Substitutions in a minibinder against a putative cyanobacterial anti-sigma factor

The target is a putative anti-sigma regulatory factor and serine/threonine protein kinase from Cyanobacteriota, possibly a single domain of it: MKNKIYLKVNTDLTASSQVLFWFDQMNQPPIPNKEVWWQCQTLLMEGFTNIVEHAHKNLPIETPIEIEAVRVNKYIEIRIWSQGEPFDLEQQLRQISEFDENEQERGRGLKIMSAIADKLSYEPTEDNRYCLFISKYY

The starting design is an 83-residue minibinder: MRFLLSLKELGDDDSALLERLRKYFERRRRRRLEFLEDRQRRSGKSSEEEIRREVEEVYPFFSSLAEIQVFIVLNLIRRRRRA

Backbone model:
Amino acid sequence: MKNKIYLKVNTDLTASSQVLFWFDQMNQPPIPNKEVWWQCQTLLMEGFTNIVEHAHKNLPIETPIEIEAVRVNKYIEIRIWSQGEPFDLEQQLRQISEFDENEQERGRGLKIMSAIADKLSYEPTEDNRYCLFISKYY
Amino acid sequence: MRFLLSLKELGDDDSALLERLRKYFERRRRRRLEFLEDRQRRSGKSSEEEIRREVEEVYPFFSSLAEIQVFIVLNLIRRRRRA
Repeated sequence: MKNKIYLKVNTDLTASSQVLFWFDQMNQPPIPNKEVWWQCQTLLMEGFTNIVEHAHKNLPIETPIEIEAVRVNKYIEIRIWSQGEPFDLEQQLRQISEFDENEQERGRGLKIMSAIADKLSYEPTEDNRYCLFISKYY
Repeated sequence: MRFLLSLKELGDDDSALLERLRKYFERRRRRRLEFLEDRQRRSGKSSEEEIRREVEEVYPFFSSLAEIQVFIVLNLIRRRRRA
């Protein structure tokens, strides 16, 4: 079993399948609850695609995204390091207006992540990047 | 990973919810593929044929991902209604 895996990819949606296939290494031995495993996959992909589509929207495709996944006891932890301008995760989770039914599919994706994840944070790092942290009990 | 949702497992009330979720995630998938196309066109490094091939190659992946996401969200909603 690999307890810790690391990947560096371009900020490019064409890398999405590479990211997910890389993450599948963490499912050895298989997570007992298949739905929880699919939730982990969903969390990874929502985090990755949110960075590509929003945080890196105006950055070159070659901008790196670094991803770390750790399987420890009953938790999977995912860390995604990004560059560019931060987005305020808590503010964006609140920005879905009850008055505008056409507002922000991005906000709905973030609410899905918040509903699935046991821990979710997005903090600056010392090297002028941001780290999206996701934790899921399995 | 690909999985199939059965309407028989969900009942009649869940059929409407499932259809709304499928439409939502289908719309998200389309926007995601449009983002990919637009970014490749703006790079100036790809022909229209190369862009089309790229979309065709990633389409099955995003389609399968959307099906998983429909299932996850459906179950979250069902659990909240039972609680």

The site is mostly helical. On the target, Leu13, Leu20, Trp38, Met45, Val52, Ile112 and Ile116 offer nonpolar surface, interspersed with the acidic Glu35, Glu46, Glu53 and Glu105, and loops around Thr11 and Leu59 form one edge. The binder meets it with two helices. Nothing here was measured: the structures and the effects on binding all come from computation. Each mutant is made from, and compared with, the best design so far, which I call the baseline.

1. p.Asn75Gly is evaluated for its effect on binding, and the prediction is unfavorable. Asn75, on the binder's second helix, hydrogen bonds to target Glu35, whereas glycine makes no lasting contact. Glycine also tends to destabilize helices, which may matter as much as the missing bond.

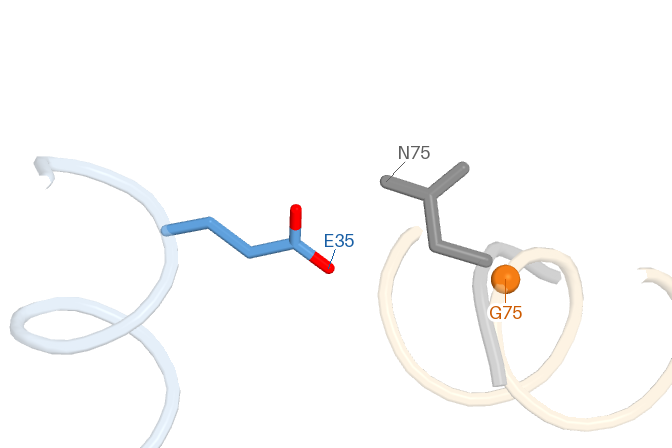
The p.Asn75Gly site beside target Glu35, with the old side chain in gray, the new residue in orange and the target in blue. Each close-up shows one of several predicted models, with close polar atoms joined by dashes; the text follows the consensus of the predictions, so the two can differ.

2. With p.Gln69Arg, interaction with the target is predicted to be strongly disfavored. Binder Gln69, in the middle of the second helix, hydrogen bonds to target Glu46. Arginine might look like a natural partner for that acid, but the mutant cannot be placed reliably on the target. Perhaps the longer, charged side chain does not fit this spot.

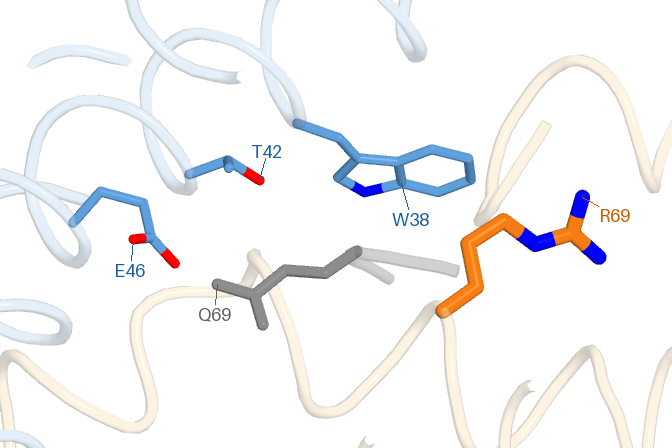
The p.Gln69Arg mutant laid onto the earlier pose, near target Trp38, Thr42 and Glu46.

3. Engineered into the baseline, p.Arg27Glu and p.Val73Thr are expected to loosen binding greatly. Binder Arg27 sits near the like charge of target Arg108, and binder Val73 rests against target Ile112. The mutant's position on the target is uncertain, so its contacts cannot be read. Glutamate could trade one repulsion for another with nearby target Glu105, and threonine brings a hydroxyl to a nonpolar contact, but the two effects cannot be separated.

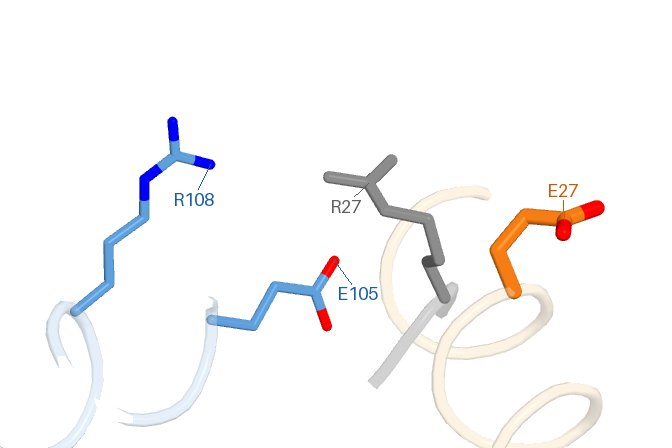
The p.Arg27Glu substitution laid onto the earlier pose, with target Glu105 and Arg108.

4. Against the baseline, p.Arg39Trp likely loses on predicted binding. From the binder's first helix, Arg39 hydrogen bonds to the backbone of target Thr11, His56 and Leu59 and touches Ile61. Tryptophan lies against the target's Lys57, Leu59 and Ile61 but keeps only the Thr11 bond. A flexible, charged donor seems to suit this loop backbone better than a bulky ring.

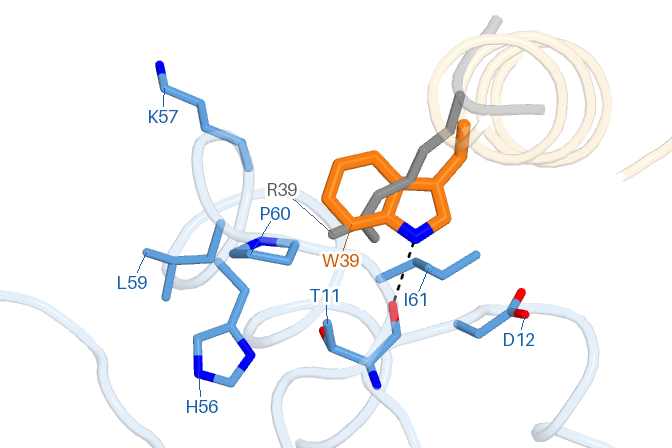
The p.Arg39Trp substitution among target Thr11, His56, Lys57, Leu59 and Ile61.

5. For p.Phe62Tyr with p.Ile72Thr, the computed verdict is strongly unfavorable. Binder Tyr62 keeps the phenylalanine's contact with target Ser16 and adds hydrogen bonds to that serine and the Leu13 backbone. Binder Thr72 still touches target Gln39 and bonds to Thr42, but gives up the isoleucine's contacts with Trp38 and Ile116. Other contacts shift as well. The new hydrogen bonds may not repay the lost hydrophobic contact, though neither substitution is tested alone.

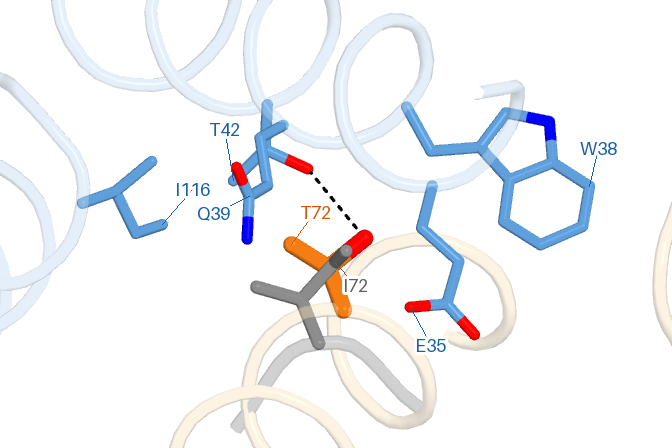
The p.Ile72Thr substitution with target Trp38, Gln39, Thr42 and Ile116.

6. In the mutant carrying p.Phe35Met and p.Glu54His, interaction is predicted to be disfavored. Binder Phe35 covers target Leu13, Val52 and Glu53, while methionine reaches only Glu53. Binder His54 sits more closely against target Thr14 than the glutamate does, and new polar contacts appear elsewhere, including a salt bridge from binder Arg32 to target Glu46. I suspect the uncovered nonpolar patch, although the pair does not prove it.

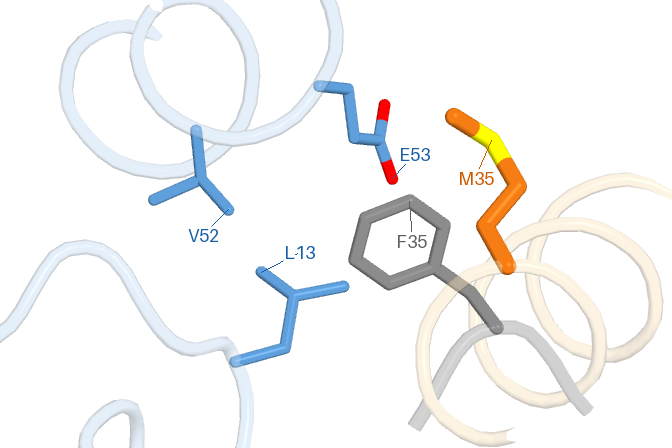
The p.Phe35Met substitution facing target Leu13, Val52 and Glu53.

7. Introducing p.Arg32His and p.Phe62Gly weakens modelled binding severely. Binder Arg32 runs along target Leu13 and Thr49, hydrogen bonds to the latter and forms a salt bridge with Glu53, while binder Phe62 touches target Ser16. No trustworthy arrangement emerges for the mutant. Histidine is shorter and mostly uncharged, and glycine removes a whole ring from a helix, so either could be responsible.

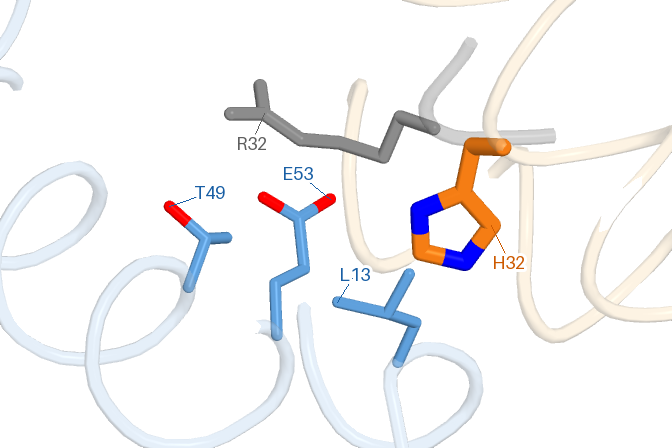
The p.Arg32His substitution laid onto the earlier pose, with target Leu13, Thr49 and Glu53.

8. p.Phe35Ala likely loses to the baseline on predicted binding, and by a wide margin. Alanine holds none of the ring's contacts with target Leu13, Val52 and Glu53, and binder Ile72 also slips off target Ile116. This mutant isolates position 35. Since alanine is comfortable in a helix, the loss probably reflects the missing hydrophobic bulk.

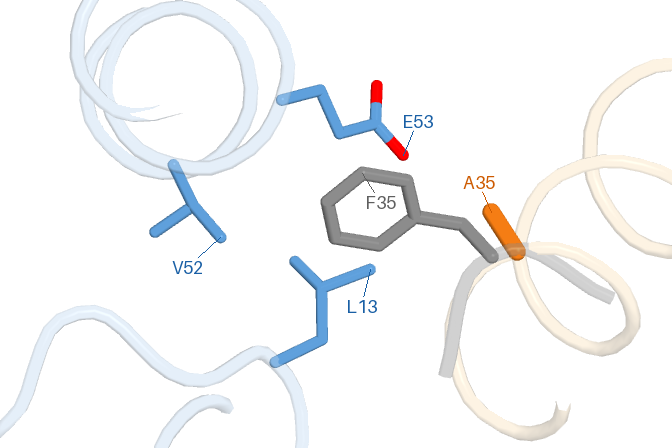
The p.Phe35Ala substitution opposite target Leu13, Val52 and Glu53.

9. p.Ile72Val is assessed for binding, and the prediction is favorable. Valine meets the same target residues as isoleucine: Trp38, Gln39 and Ile116. Binder Phe3 moves from target Trp38 to Arg108, and binder Asn75 loses its bond to target Glu35, so that bond looks dispensable. The contacts do not explain the gain, though a smaller side chain that stays nonpolar may seat more easily. This mutant becomes the baseline.

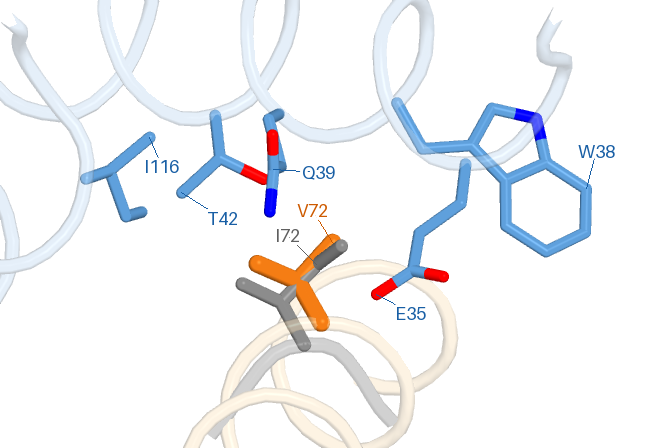
The p.Ile72Val substitution with target Trp38, Gln39 and Ile116.

10. With p.Arg2His and p.Lys45Arg, interaction should be essentially unaffected, according to the prediction. Both lie in binder loops. Arg2 has no regular partner, and histidine only grazes target Lys111. At binder position 45, arginine keeps the lysine's salt bridge to target Glu62. Little changes, and the baseline stays.

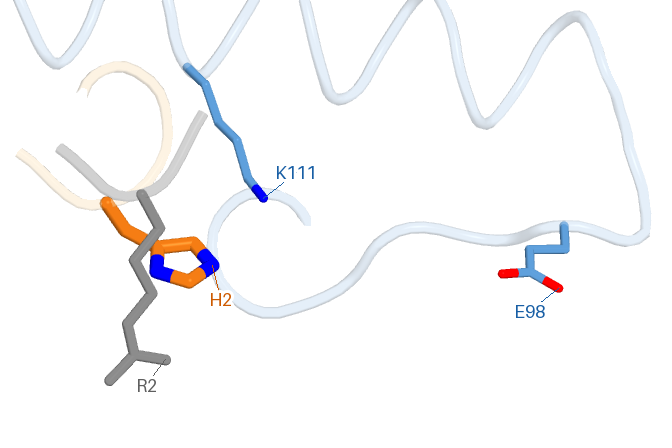
The p.Arg2His substitution near target Glu98 and Lys111.

11. Built into the baseline, p.Arg32Lys and p.Leu36Ile tighten predicted binding. Binder Lys32 keeps the contacts with target Leu13 and Thr49 and the salt bridge to Glu53, losing the hydrogen bond to Thr49. Binder Ile36 touches target Leu13 and Thr14 as leucine does. Binder Phe3 leaves target Arg108, and binder Arg39 lets go of the target's His56 and Leu59 backbone, so those bonds are apparently not essential. The contacts offer no clear reason for the gain, and neither substitution can claim it alone. Both join Val72 in the new baseline.

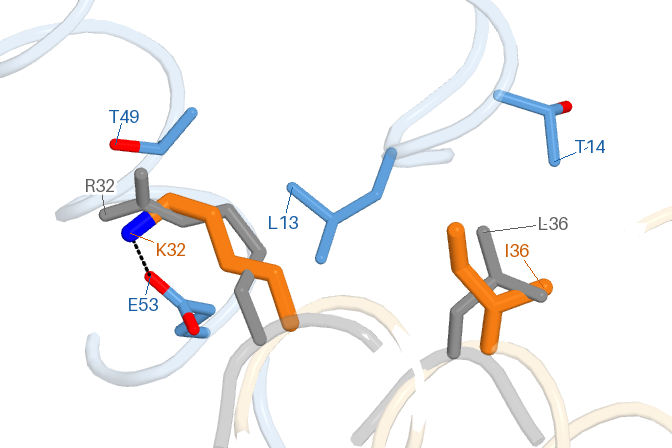
The p.Arg32Lys and p.Leu36Ile substitutions with target Leu13, Thr14, Thr49 and Glu53.

12. Compared with the baseline, p.Phe61Tyr likely loses on computed binding. Phe61, on the binder's second helix, nestles among target Ser16, Ser17, Leu20 and Met45, but tyrosine retains only Ser17. Binder Glu54 also ends up near the like charge of target Asp12. The added hydroxyl probably keeps the ring from settling against the leucine and methionine.

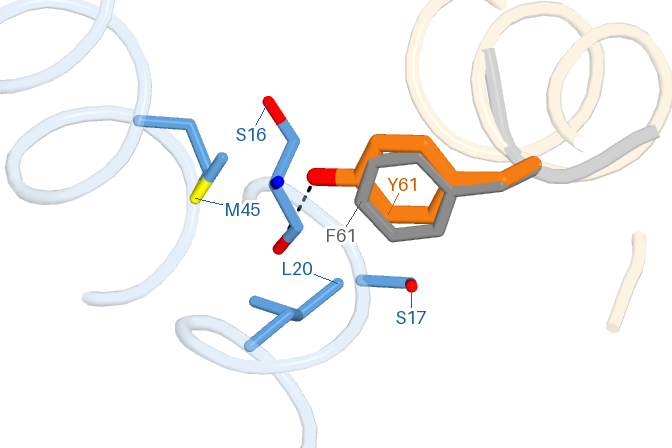
The p.Phe61Tyr substitution with target Ser16, Ser17, Leu20 and Met45.

13. For p.Val58Asn, the predicted effect on binding is neutral. Valine and asparagine both lean on target Thr14 from the binder's second helix. This contact seems tolerant of a small polar side chain, and the baseline is unchanged.

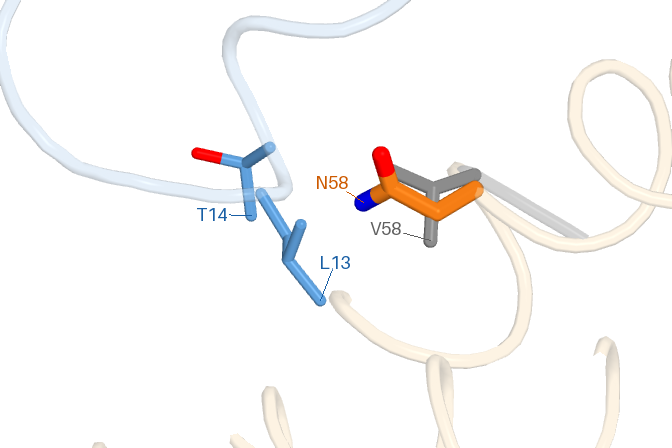
The p.Val58Asn substitution beside target Leu13 and Thr14.

14. Under p.Arg28Tyr with p.Arg39Tyr, interaction is expected to be disfavored. Binder Tyr28 touches and hydrogen bonds to target Glu46, where arginine forms a salt bridge. Binder Tyr39 keeps the contact with target Ile61 but loses the bond to the Thr11 backbone. Each gives up a positive charge on a largely acidic site, which plausibly hurts, though their shares are unknown.

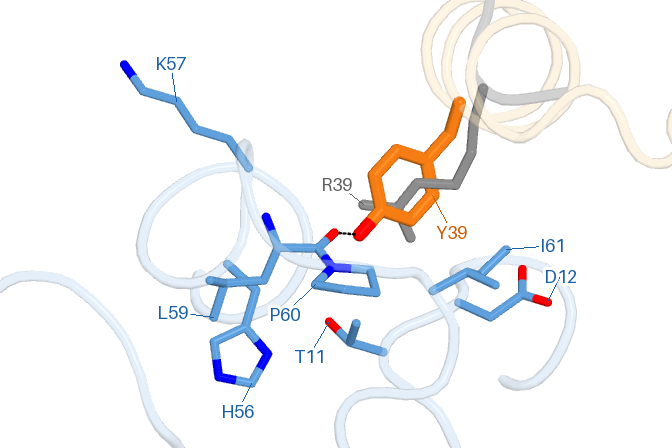
The p.Arg39Tyr substitution near target Thr11, Leu59 and Ile61.

15. Added to the baseline, p.Glu54Leu and p.Leu65Met leave predicted binding about where it is. Binder Leu54 touches target Thr14, as the glutamate does. Binder Met65 keeps the leucine's contact with target Met45 and also reaches Leu20. The extra reach brings no net benefit in this pair, and neither substitution is kept.

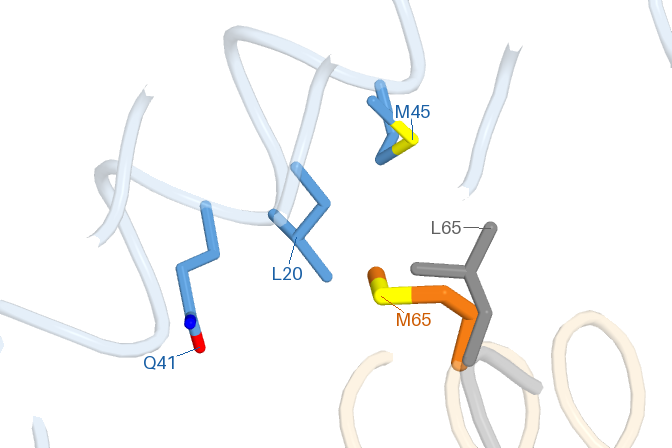
The p.Leu65Met substitution with target Leu20, Gln41 and Met45.

16. Against the baseline, p.Val73Met likely ties on modelled binding. Binder position 73 switches from target Ile112 to Ile116, and binder Met1 picks up target Ala115. Exchanging one nonpolar partner for another seems to be an even trade, so valine stays.

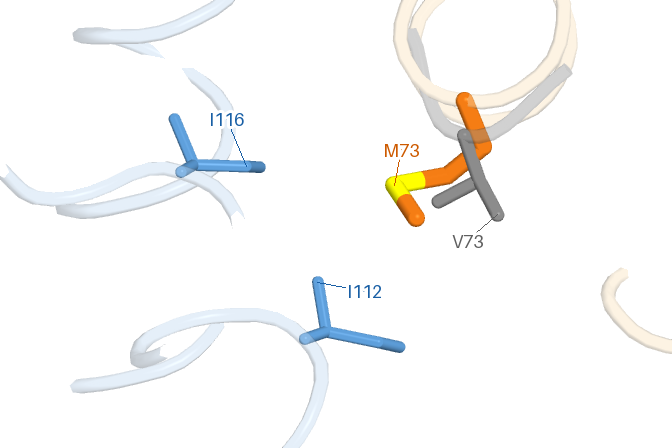
The p.Val73Met substitution beside target Ile112 and Ile116.

17. p.Lys45Arg is evaluated on its own, and the predicted effect is neutral. In the present baseline this binder loop residue has no persistent target contact, and arginine makes none either. Binder Val73 loses touch with target Ile112 at no evident cost. The substitution is not carried forward.

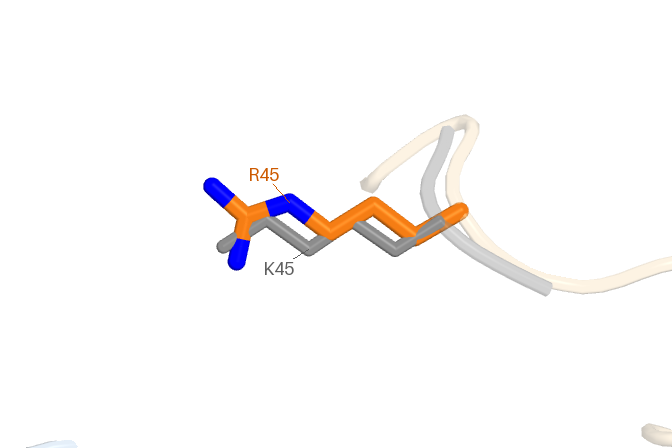
The p.Lys45Arg substitution, with no target residue close enough to be drawn.

18. With p.Arg28His and p.Phe62Glu, interaction is predicted to be disfavored. Binder His28 replaces the salt bridge to target Glu46 with a hydrogen bond. Binder Glu62 only brushes target Leu13 and Ser16, which the phenylalanine covers, and binder Lys32 loses its contact and salt bridge with target Glu53. Weaker charge pairing and thinner hydrophobic cover could both contribute.

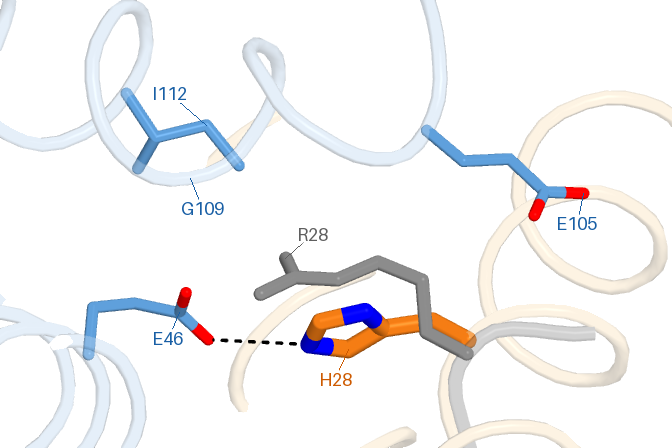
The p.Arg28His substitution with target Glu46, Glu105, Gly109 and Ile112.

The best design overall is mutant 11, which carries p.Arg32Lys, p.Leu36Ile and p.Ile72Val. It is predicted to bind far better than the starting design, and its interface is modelled with confidence.

Final sequence: MRFLLSLKELGDDDSALLERLRKYFERRRRRKLEFIEDRQRRSGKSSEEEIRREVEEVYPFFSSLAEIQVFVVLNLIRRRRRA

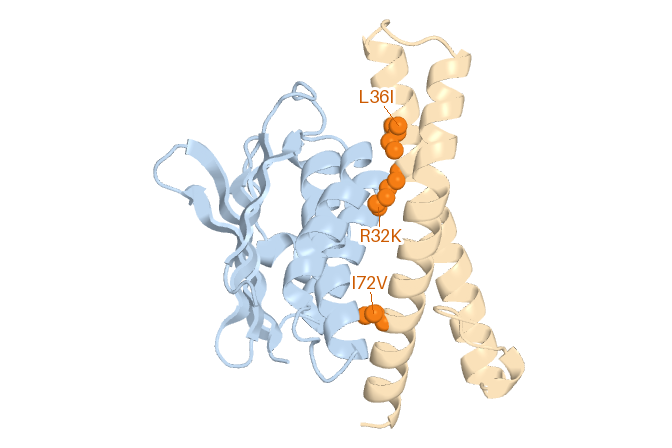
The final complex, with the target in pale blue, the binder in pale orange and the side chains that differ from the start as orange spheres.

For this target, the predictions favor a hydrophobic core supported by positive charges. The clearest nonpolar needs are phenylalanine at binder position 35, over target Leu13 and Val52, and at 61, against target Leu20 and Met45. They also favor a compact nonpolar residue at binder 72, among target Trp38, Gln39 and Ile116, where valine beats isoleucine. Binder Ile36 and Phe62 complete the cover of target Leu13, although both are varied only in pairs.

Among polar binder residues, the predictions favor Gln69 facing target Glu46 and Arg39 at the target's Thr11 backbone. Paired substitutions further suggest keeping Arg28 for target Glu46 and Lys32 for target Glu53. Binder positions 2, 45, 54, 58, 65 and 73 have each accepted a replacement with little predicted change. The things to avoid are shrinking binder Phe35, adding a hydroxyl to Phe61, and placing arginine at 69, an aromatic ring at 39 or glycine at 75. Trading hydrophobic contact or a salt bridge for a new hydrogen bond also looks like a poor bargain in these models.